Antibody swaps against a DUF2442 domain-containing protein

The starting antibody Fv covers a mixed surface on a DUF2442 domain-containing protein from Pseudomonadota: a largely nonpolar stretch of loop and helix, an aromatic patch, and several acidic side chains.

Target sequence: MVAVKVLEGYRLWVRFDDGVEGEVDMGQLVHSPAAGVFAALVDQDIFAKAYVEHGAVTWPGELDLAPDAMHDEIKQNGIWVLR

Starting antibody: VH: QVQLQQSGSEMARPGASVKLPCKASGDNFTLQYIHWVKQRHGHGPEWIGNIFPKNGKINYAEKFKNKVTLTVDRSSRTVYMHLSRLTSEDSAVYYCTRSLLFRPMDYWGQGTSLTVSS VL: DILMTQTPLSLPVSLGDQASISCRSSQNLSEGPGSSHLEWYLQRPGQSPKLLIYKVSKRASGVPDRFSGSGSGTDFTLKISRVEAEDLGIYYCFQRNKSPYTFGGGTKLEIK

Backbone model:
């Protein structure tokens, strides 16, 4: 993964080094009662701090998303909707 | 430096209520989840729930949601755990502990020993 | 709820021995959208728990490198390469992947 941009509504735009690009929609996950470690991302100031580290979307505090799963979902569907 | 200050011991009668404080010092109070953990003598710990002071959002483990209420006083940097309708099963050490955003529980209070007896 | 099962319940050792403690989760901790948040804590007698390992294998600040964590999916291991006296106590695994967060039942490391 080479780029991430924060969009409105708990969404991200991402691009991989093979040219695959698309969106990640985290709205359902961050509001879920079972969100676990992702629960604090409901705060938009915190969500907005997403960046790329070691090829993965990452937030300060060592929270990350799995880049292989993201790539596969975006390649197939153009979007990864997290629940 | 983060420190979590708890009372040492509390005593109560069955049927009463208690309110256990956890006072946080140091930076970033609002970005720290404050978790509560119950440990009965001779048993392993149980996660009770947490509160995020920035937005006041609370999560409870289901088994504790009708026993426990968490509140925060941001001006005093104190989280409170209210335990209601006490029984001898509520006798335990109660820890507060913090996680900064997504990080693990790296600072723990000393624990409050609660004794519920007639 | 995710049940965390530790073995053994008690692990008698001599100082300088290697120790190995197992933790098994009732659900696969790799199936979420990110990393597995599997942690290890040490509770010495009369003390609060102390964080040792997070995200399966990462040592917390100040934790000696004789502690190592490993595993994936449902099976996780904490190893101590050379047990020292300060390592004695009860070890707990803990998951933060899914609320409610849950501890294992504990493994007591003690001198035989």
């Amino acid at each position: 993964m080479v780029a991430v941009k924060v969009l409105e509504g708990y969404r991200l735009w991402v691009r991989f080094d093979d040219g695959v690009e698309g969106e990640v929609d985290m709205g359902q996950l961050v509001h879920s009662p079972a969100a676990g470690v992702f629960a604090a991302l409901v705060d938009q100031d915190i969500f907005a701090k997403a960046y790329v580290e070691h090829g993965a979307v990452t937030w300060p505090g060592e929270l990350d998303l799995a880049p292989d799963a993201m790539h596969d979902e975006i390649k197939q569907n153009g979007i990864w909707v997290l629940r | 430096q983060v420190q979590l200050q708890q009372s040492g011991s509390e005593m109560a009668r069955p049927g009463a209520s208690v309110k256990l404080p956890c006072k946080a010092s140091g930076d970033n109070f609002t970005l720290q989840y404050i978790h509560w953990v119950k440990q009965r003598h001779g048993h392993g710990p149980e996660w009770i729930g947490n509160i995020f002071p920035k937005n006041g959002k609370i999560n409870y483990a289901e088994k504790f949601k009708n026993k426990v209420t968490l509140t925060v006083d941001r001006s005093s940097r104190t989280v409170y755990m209210h335990l209601s309708r006490l029984t001898s099963e509520d006798s335990a050490v109660y820890y507060c502990t913090r996680s900064l955003l997504f990080r693990p529980m790296d600072y723990w209070g000393q624990g409050t020993s609660l004794t519920v007896s007639s | 709820d995710i049940l965390m099962t530790q073995t053994p319940l008690s692990l008698p050792v001599s100082l300088g021995d290697q120790a190995s403690i197992s933790c098994r989760s009732s659900q696969n901790l790799s199936e979420g959208p990110g990393s597995s948040h599997l942690e290890w804590y040490l509770q010495r007698p009369g003390q609060s728990p102390k964080l040792l390992i997070y995200k399966v294998s990462k040592r917390a600040s100040g934790v000696p490198d004789r502690f190592s964590g490993s595993g994936s999916g449902t099976d996780f291991t904490l190893k101590i390469s050379r047990v020292e006296a300060e390592d004695l106590g009860i070890y707990y695994c803990f998951q933060r992947n899914k609320s409610p967060y849950t501890f294992g039942g504990g493994t007591k490391l003690e001198i035989k």

All structures and binding outcomes here are computational estimates, and none has been measured. Numbering runs sequentially along each chain. Each mutant is made from the working design, the best so far.

Problem: Do light-chain Y to R at position 54 and N to G at position 97 weaken binding?

Solution: Yes, predicted binding is far weaker. Framework residue 54 trades packing and a hydrogen bond with target E62 for a salt bridge, while light-chain K58 loses its own bridge to E62. The new charge pair thus seems only to replace an existing one. Light-chain position 97 grazes the target either way.

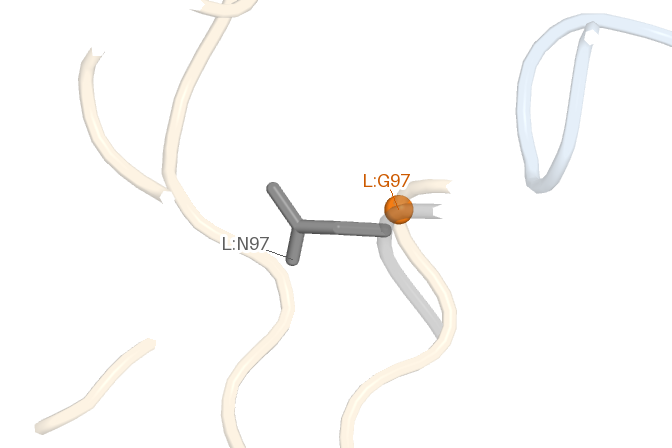
Light-chain N to G at position 97, with old side chains gray, new ones orange and target residues blue, though none is near enough to appear here. Throughout, dashed lines are the polar contacts of just the one model drawn; the text counts only contacts that most of the models share.

Problem: What's the verdict on heavy-chain L to D at position 31 and K to Y at position 57, with light-chain G to F at position 34?

Solution: Strongly unfavourable in the prediction. All three original residues only brush the target, and the mutant cannot be placed reliably, so contacts offer no explanation.

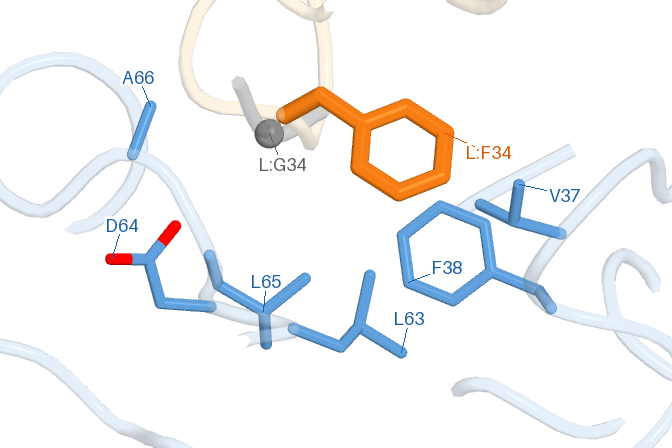
Light-chain G to F at position 34, near target F38 and D64.

Problem: Are light-chain E to L at position 31, G to Y at position 32 and P to S at position 33 an improvement?

Solution: Yes, a predicted improvement, and all three carry forward. In CDR-L1, Y32 takes over the proline's packing against target F38, W80 and L82 and its backbone bond to A66, while also reaching L29 and the R83 backbone. Light-chain S33 bonds to the target D64 backbone, and light-chain L31 makes no lasting contact. Fuller coverage of the aromatic patch plausibly outweighs two lost polar contacts with D64.

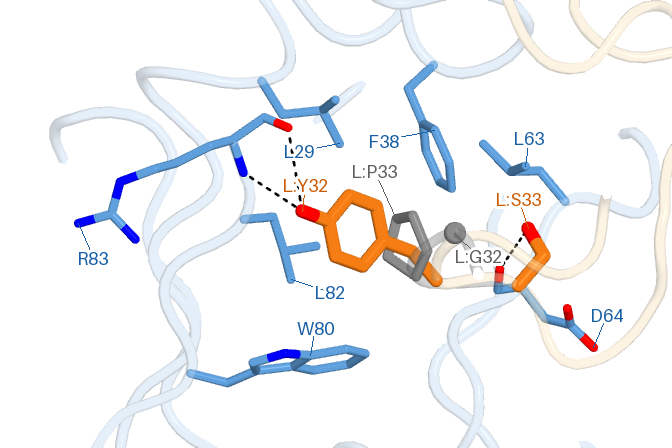
Light-chain G to Y at position 32 and P to S at position 33 near target F38 and W80, with the old binder overlaid on the new pose.

Problem: Do heavy-chain F to I at position 52, plus light-chain G to D at position 34 and K to P at position 98, make the binder less effective?

Solution: Yes, modelled binding weakens. Isoleucine loses the ring's contact with target I46, and aspartate sits beside target D64, where like charges probably repel. Proline keeps the packing against target A34.

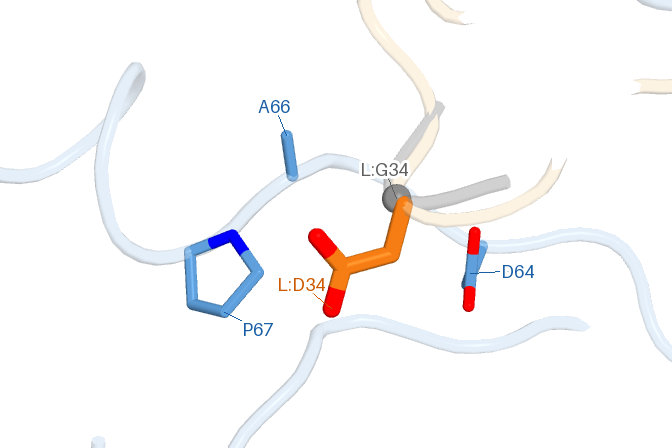
Light-chain G to D at position 34, beside target D64 and A66.

Problem: How do heavy-chain R to H at position 103, plus light-chain S to H at position 33 and N to L at position 97, fare?

Solution: Predicted binding falls sharply. Heavy-chain position 103, in CDR-H3, loses its salt bridge to target E62, as expected of a mostly uncharged histidine. Light-chain H33 exchanges a bond to the target D64 backbone for contact with F38, while light-chain L97 stays peripheral.

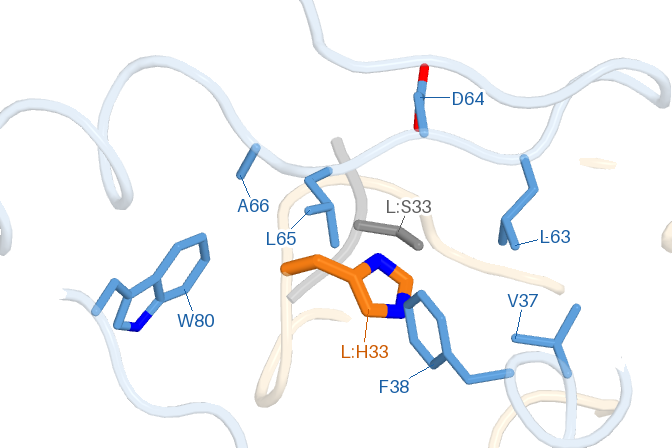
Light-chain S to H at position 33, near target F38 and D64.

Problem: Do light-chain L to A at position 31, K to Y at position 55 and Y to Q at position 101 beat the working design?

Solution: No, they are a large predicted step backward. The new tyrosine settles against target E62 and light-chain Y54 loses its hold there, suggesting competition. Glutamine gives up the contacts with target G36, and alanine merely skims target W80.

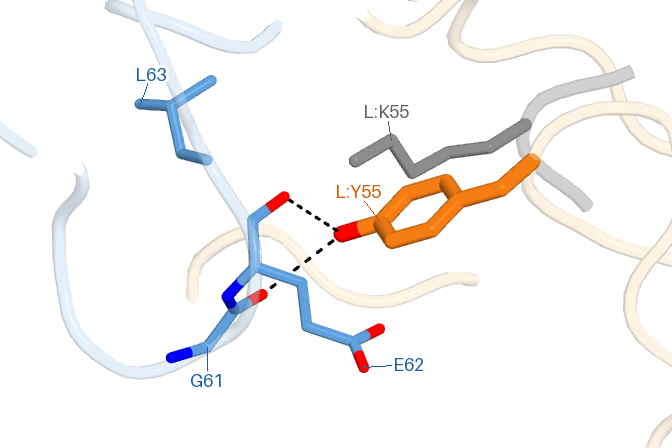
Light-chain K to Y at position 55, by target G61 and E62.

Problem: Does binding suffer from heavy-chain R to H at position 103, with light-chain S to Q at position 33 and R to E at position 96?

Solution: Yes, computed binding is much weaker. Histidine again forfeits the bridge to target E62, and light-chain Y54 loses its hydrogen bond there. Glutamine trades the target D64 bond for packing against F38 and L63. Light-chain position 96 remains marginal.

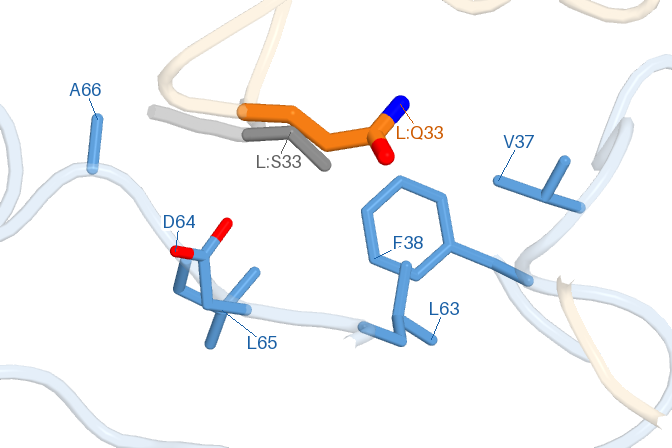
Light-chain S to Q at position 33, near target F38 and L63.

Problem: What's the verdict on heavy-chain K to R at position 57 with light-chain Y to F at position 32?

Solution: Neutral: predicted binding is about unchanged, and the working design stays. Phenylalanine keeps the nonpolar packing but loses the bond to target R83, while arginine bonds to the backbone of target V30, S32 and A39. Either the hydroxyl matters little or the swaps offset each other.

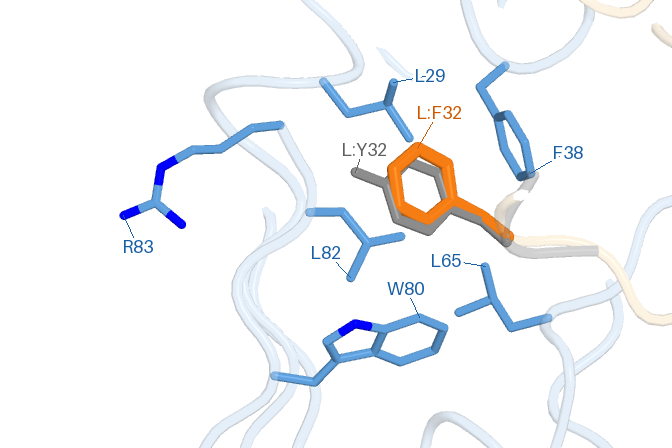
Light-chain Y to F at position 32, among target L29, F38, W80 and L82.

Problem: Are heavy-chain N to R at position 55, plus light-chain S to D at position 33 and K to P at position 55, an advance?

Solution: No, a major predicted setback, with no trustworthy pose to explain it. The original serine and lysine bond to the backbone of target D64 and E62, so adding acid and removing positive charge there may be costly.

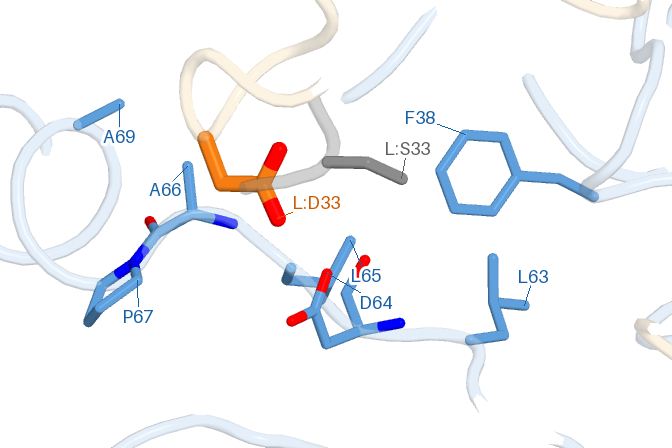
Light-chain S to D at position 33 near target F38 and D64, with the mutant overlaid on the earlier pose.

Problem: Do heavy-chain L to Q at position 31 and K to R at position 57, with light-chain Y to A at position 101, weaken binding?

Solution: No, the mutant is predicted to be about equally effective, and it is not adopted. Alanine loses the contacts with target G36, while arginine's bonds to target V30, S32 and A39 may compensate. Glutamine, like leucine, hardly reaches target I46.

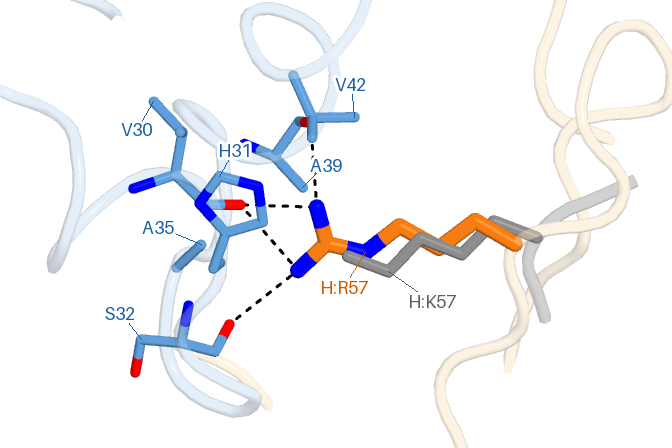
Heavy-chain K to R at position 57, near target V30, S32 and A39.

Problem: What comes of heavy-chain Y to F at position 33 and K to L at position 57, with light-chain N to E at position 97?

Solution: Predicted binding improves, and all three join the working design. Phenylalanine still rests on target A40 despite losing a hydrogen bond, and leucine adds nonpolar contact with A39. Glutamate, in CDR-L3, bonds backbone to backbone with target V37, so any benefit may come from loop position. No swap can be credited alone.

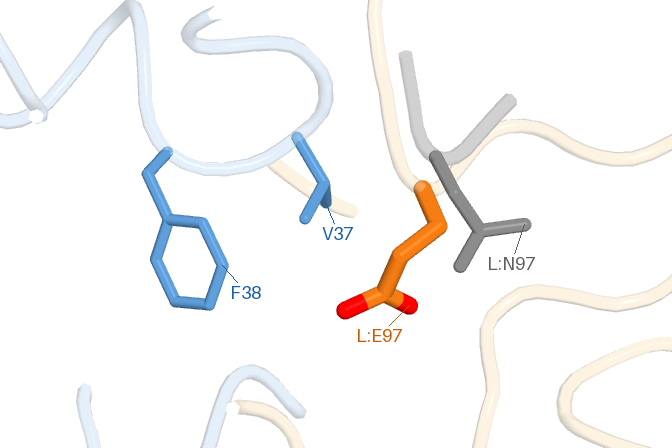
Light-chain N to E at position 97, beside target V37 and F38.

Problem: Do heavy-chain P to L at position 53, plus light-chain S to Q at position 33 and K to Y at position 98, improve matters?

Solution: No, they are a predicted step backward. Glutamine gains contact with target F38 and L63, but the new tyrosine loses the packing against A34, and light-chain Y54 lets go of target E62. Heavy-chain position 53 has no stable contact either way.

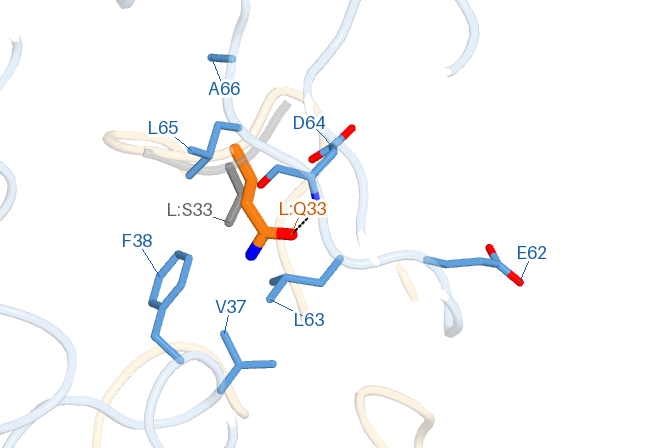
Light-chain S to Q at position 33, near target F38, E62 and L63.

Problem: Is the binder less effective with heavy-chain F to W at position 52, plus light-chain Y to D at position 32 and Y to K at position 54?

Solution: Yes, far less, as modelled. Aspartate loses target L29 and W80 and puts a charge on a greasy patch, a likely penalty. Lysine replaces the ring's contacts with a salt bridge to target E62. Tryptophan reaches target D43, but heavy-chain K54 loses its packing there and its bridge to D45.

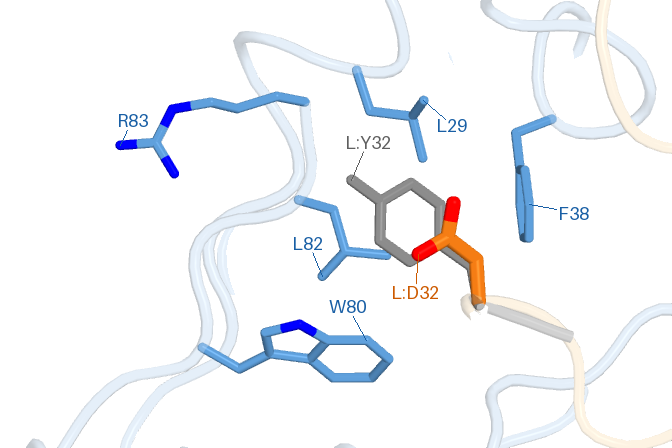
Light-chain Y to D at position 32, among target L29, F38, W80 and L82.

Problem: What's the verdict on light-chain Y to G at position 32 and S to G at position 35?

Solution: Unfavourable, with far weaker predicted binding. Light-chain L31 takes over contact with target F38 and A66, but the ring's packing against L29, W80 and L82 is gone. That probably matters more than the serine, which only skims target D64.

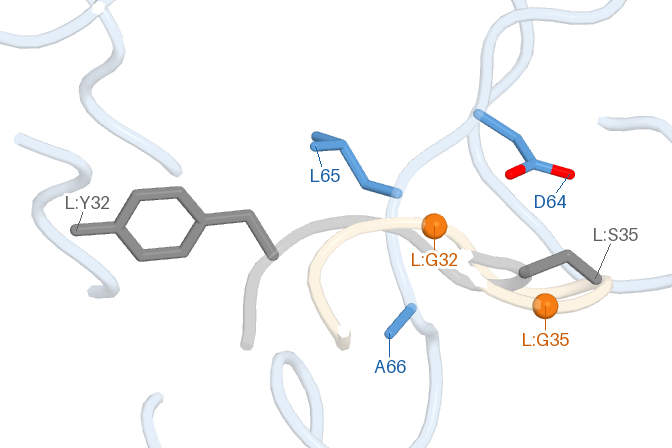
Light-chain Y to G at position 32 and S to G at position 35 near target D64 and A66, with the old binder overlaid on the new pose.

Problem: Do heavy-chain F to W at position 33 and light-chain K to F at position 98 beat the working design?

Solution: Yes, predicted binding improves, and both are kept. The larger CDR-H1 ring covers target A39 as well as A40. Light-chain F98 only brushes target A34, where lysine packed, but new backbone bonds join light-chain S99 to A34 and light-chain G34 to target D64. Broader packing and better-seated loops may both contribute.

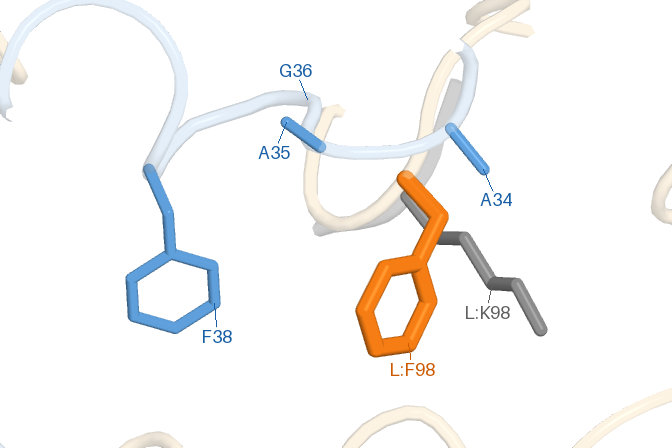
Light-chain K to F at position 98, near target A34 and F38.

Problem: Do heavy-chain L to A at position 57, plus light-chain S to R at position 33 and Y to D at position 54, weaken binding?

Solution: Yes, the predicted loss is large. Alanine no longer reaches target A39, and aspartate faces the like charge of target E62. Arginine forms a salt bridge with target D64, but light-chain G34 loses its bonds there.

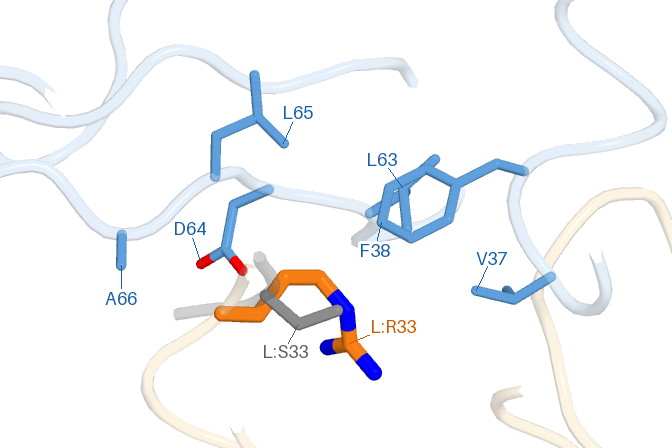
Light-chain S to R at position 33, near target F38, L63 and D64.

Problem: How do heavy-chain F to W at position 102 and light-chain K to Y at position 58 fare?

Solution: Unfavourably, with weaker computed binding. Tryptophan gains target W59 but loses A40. Target E62 loses its salt bridges to light-chain position 58 and heavy-chain R103, and its hydrogen bond to light-chain Y54, which plausibly explains the decline.

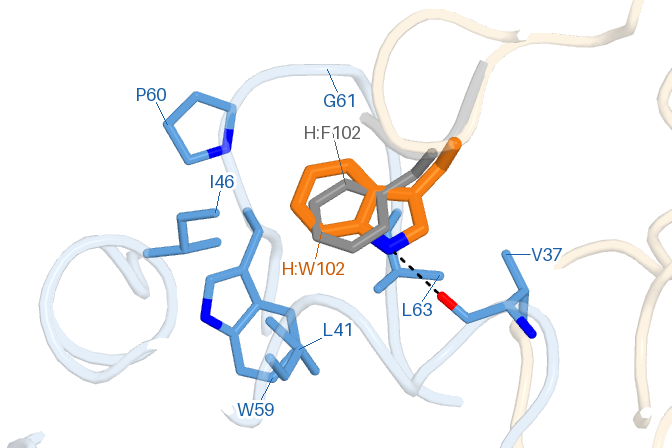
Heavy-chain F to W at position 102, among target V37, L41, I46 and W59.

The best design overall comes from the fifteenth mutant and is predicted to bind far better than the start: VH: QVQLQQSGSEMARPGASVKLPCKASGDNFTLQWIHWVKQRHGHGPEWIGNIFPKNGLINYAEKFKNKVTLTVDRSSRTVYMHLSRLTSEDSAVYYCTRSLLFRPMDYWGQGTSLTVSS VL: DILMTQTPLSLPVSLGDQASISCRSSQNLSLYSGSSHLEWYLQRPGQSPKLLIYKVSKRASGVPDRFSGSGSGTDFTLKISRVEAEDLGIYYCFQREFSPYTFGGGTKLEIK

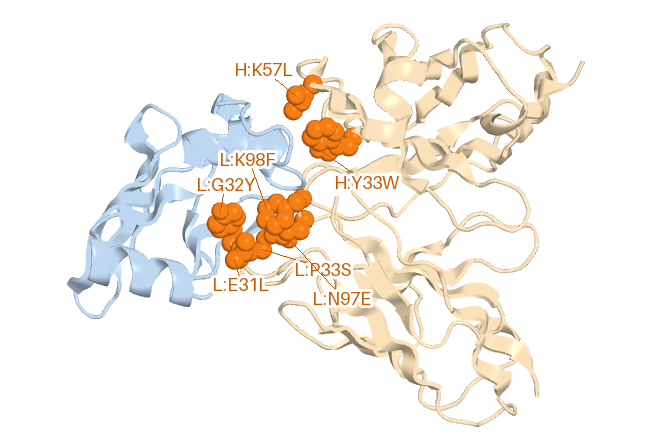
The final complex, with the target pale blue, the binder pale orange and side chains that differ from the start as orange spheres.

The predictions favour an aromatic ring at light-chain position 32, covering target L29, F38, W80 and L82. They also favour nonpolar heavy-chain side chains, W33, F52, L57, L101 and F102, over the surface around target A39, A40 and I46. Target E62 is best served by light-chain Y54 together with positive neighbours: light-chain K55 and K58 and heavy-chain R103. Heavy-chain K54 pairs with target D43 and D45. Small residues at light-chain positions 33 and 34 appear to suit the approach to target D64, while CDR-L3 bonds to the backbone of target A34, G36 and V37.

Because the swaps come in groups, these preferences are inferences. The predictions argue against removing the rings at light-chain positions 32 and 54, enlarging light-chain residues 33 and 34, placing acids beside target E62 or D64, and disturbing the contacts around E62.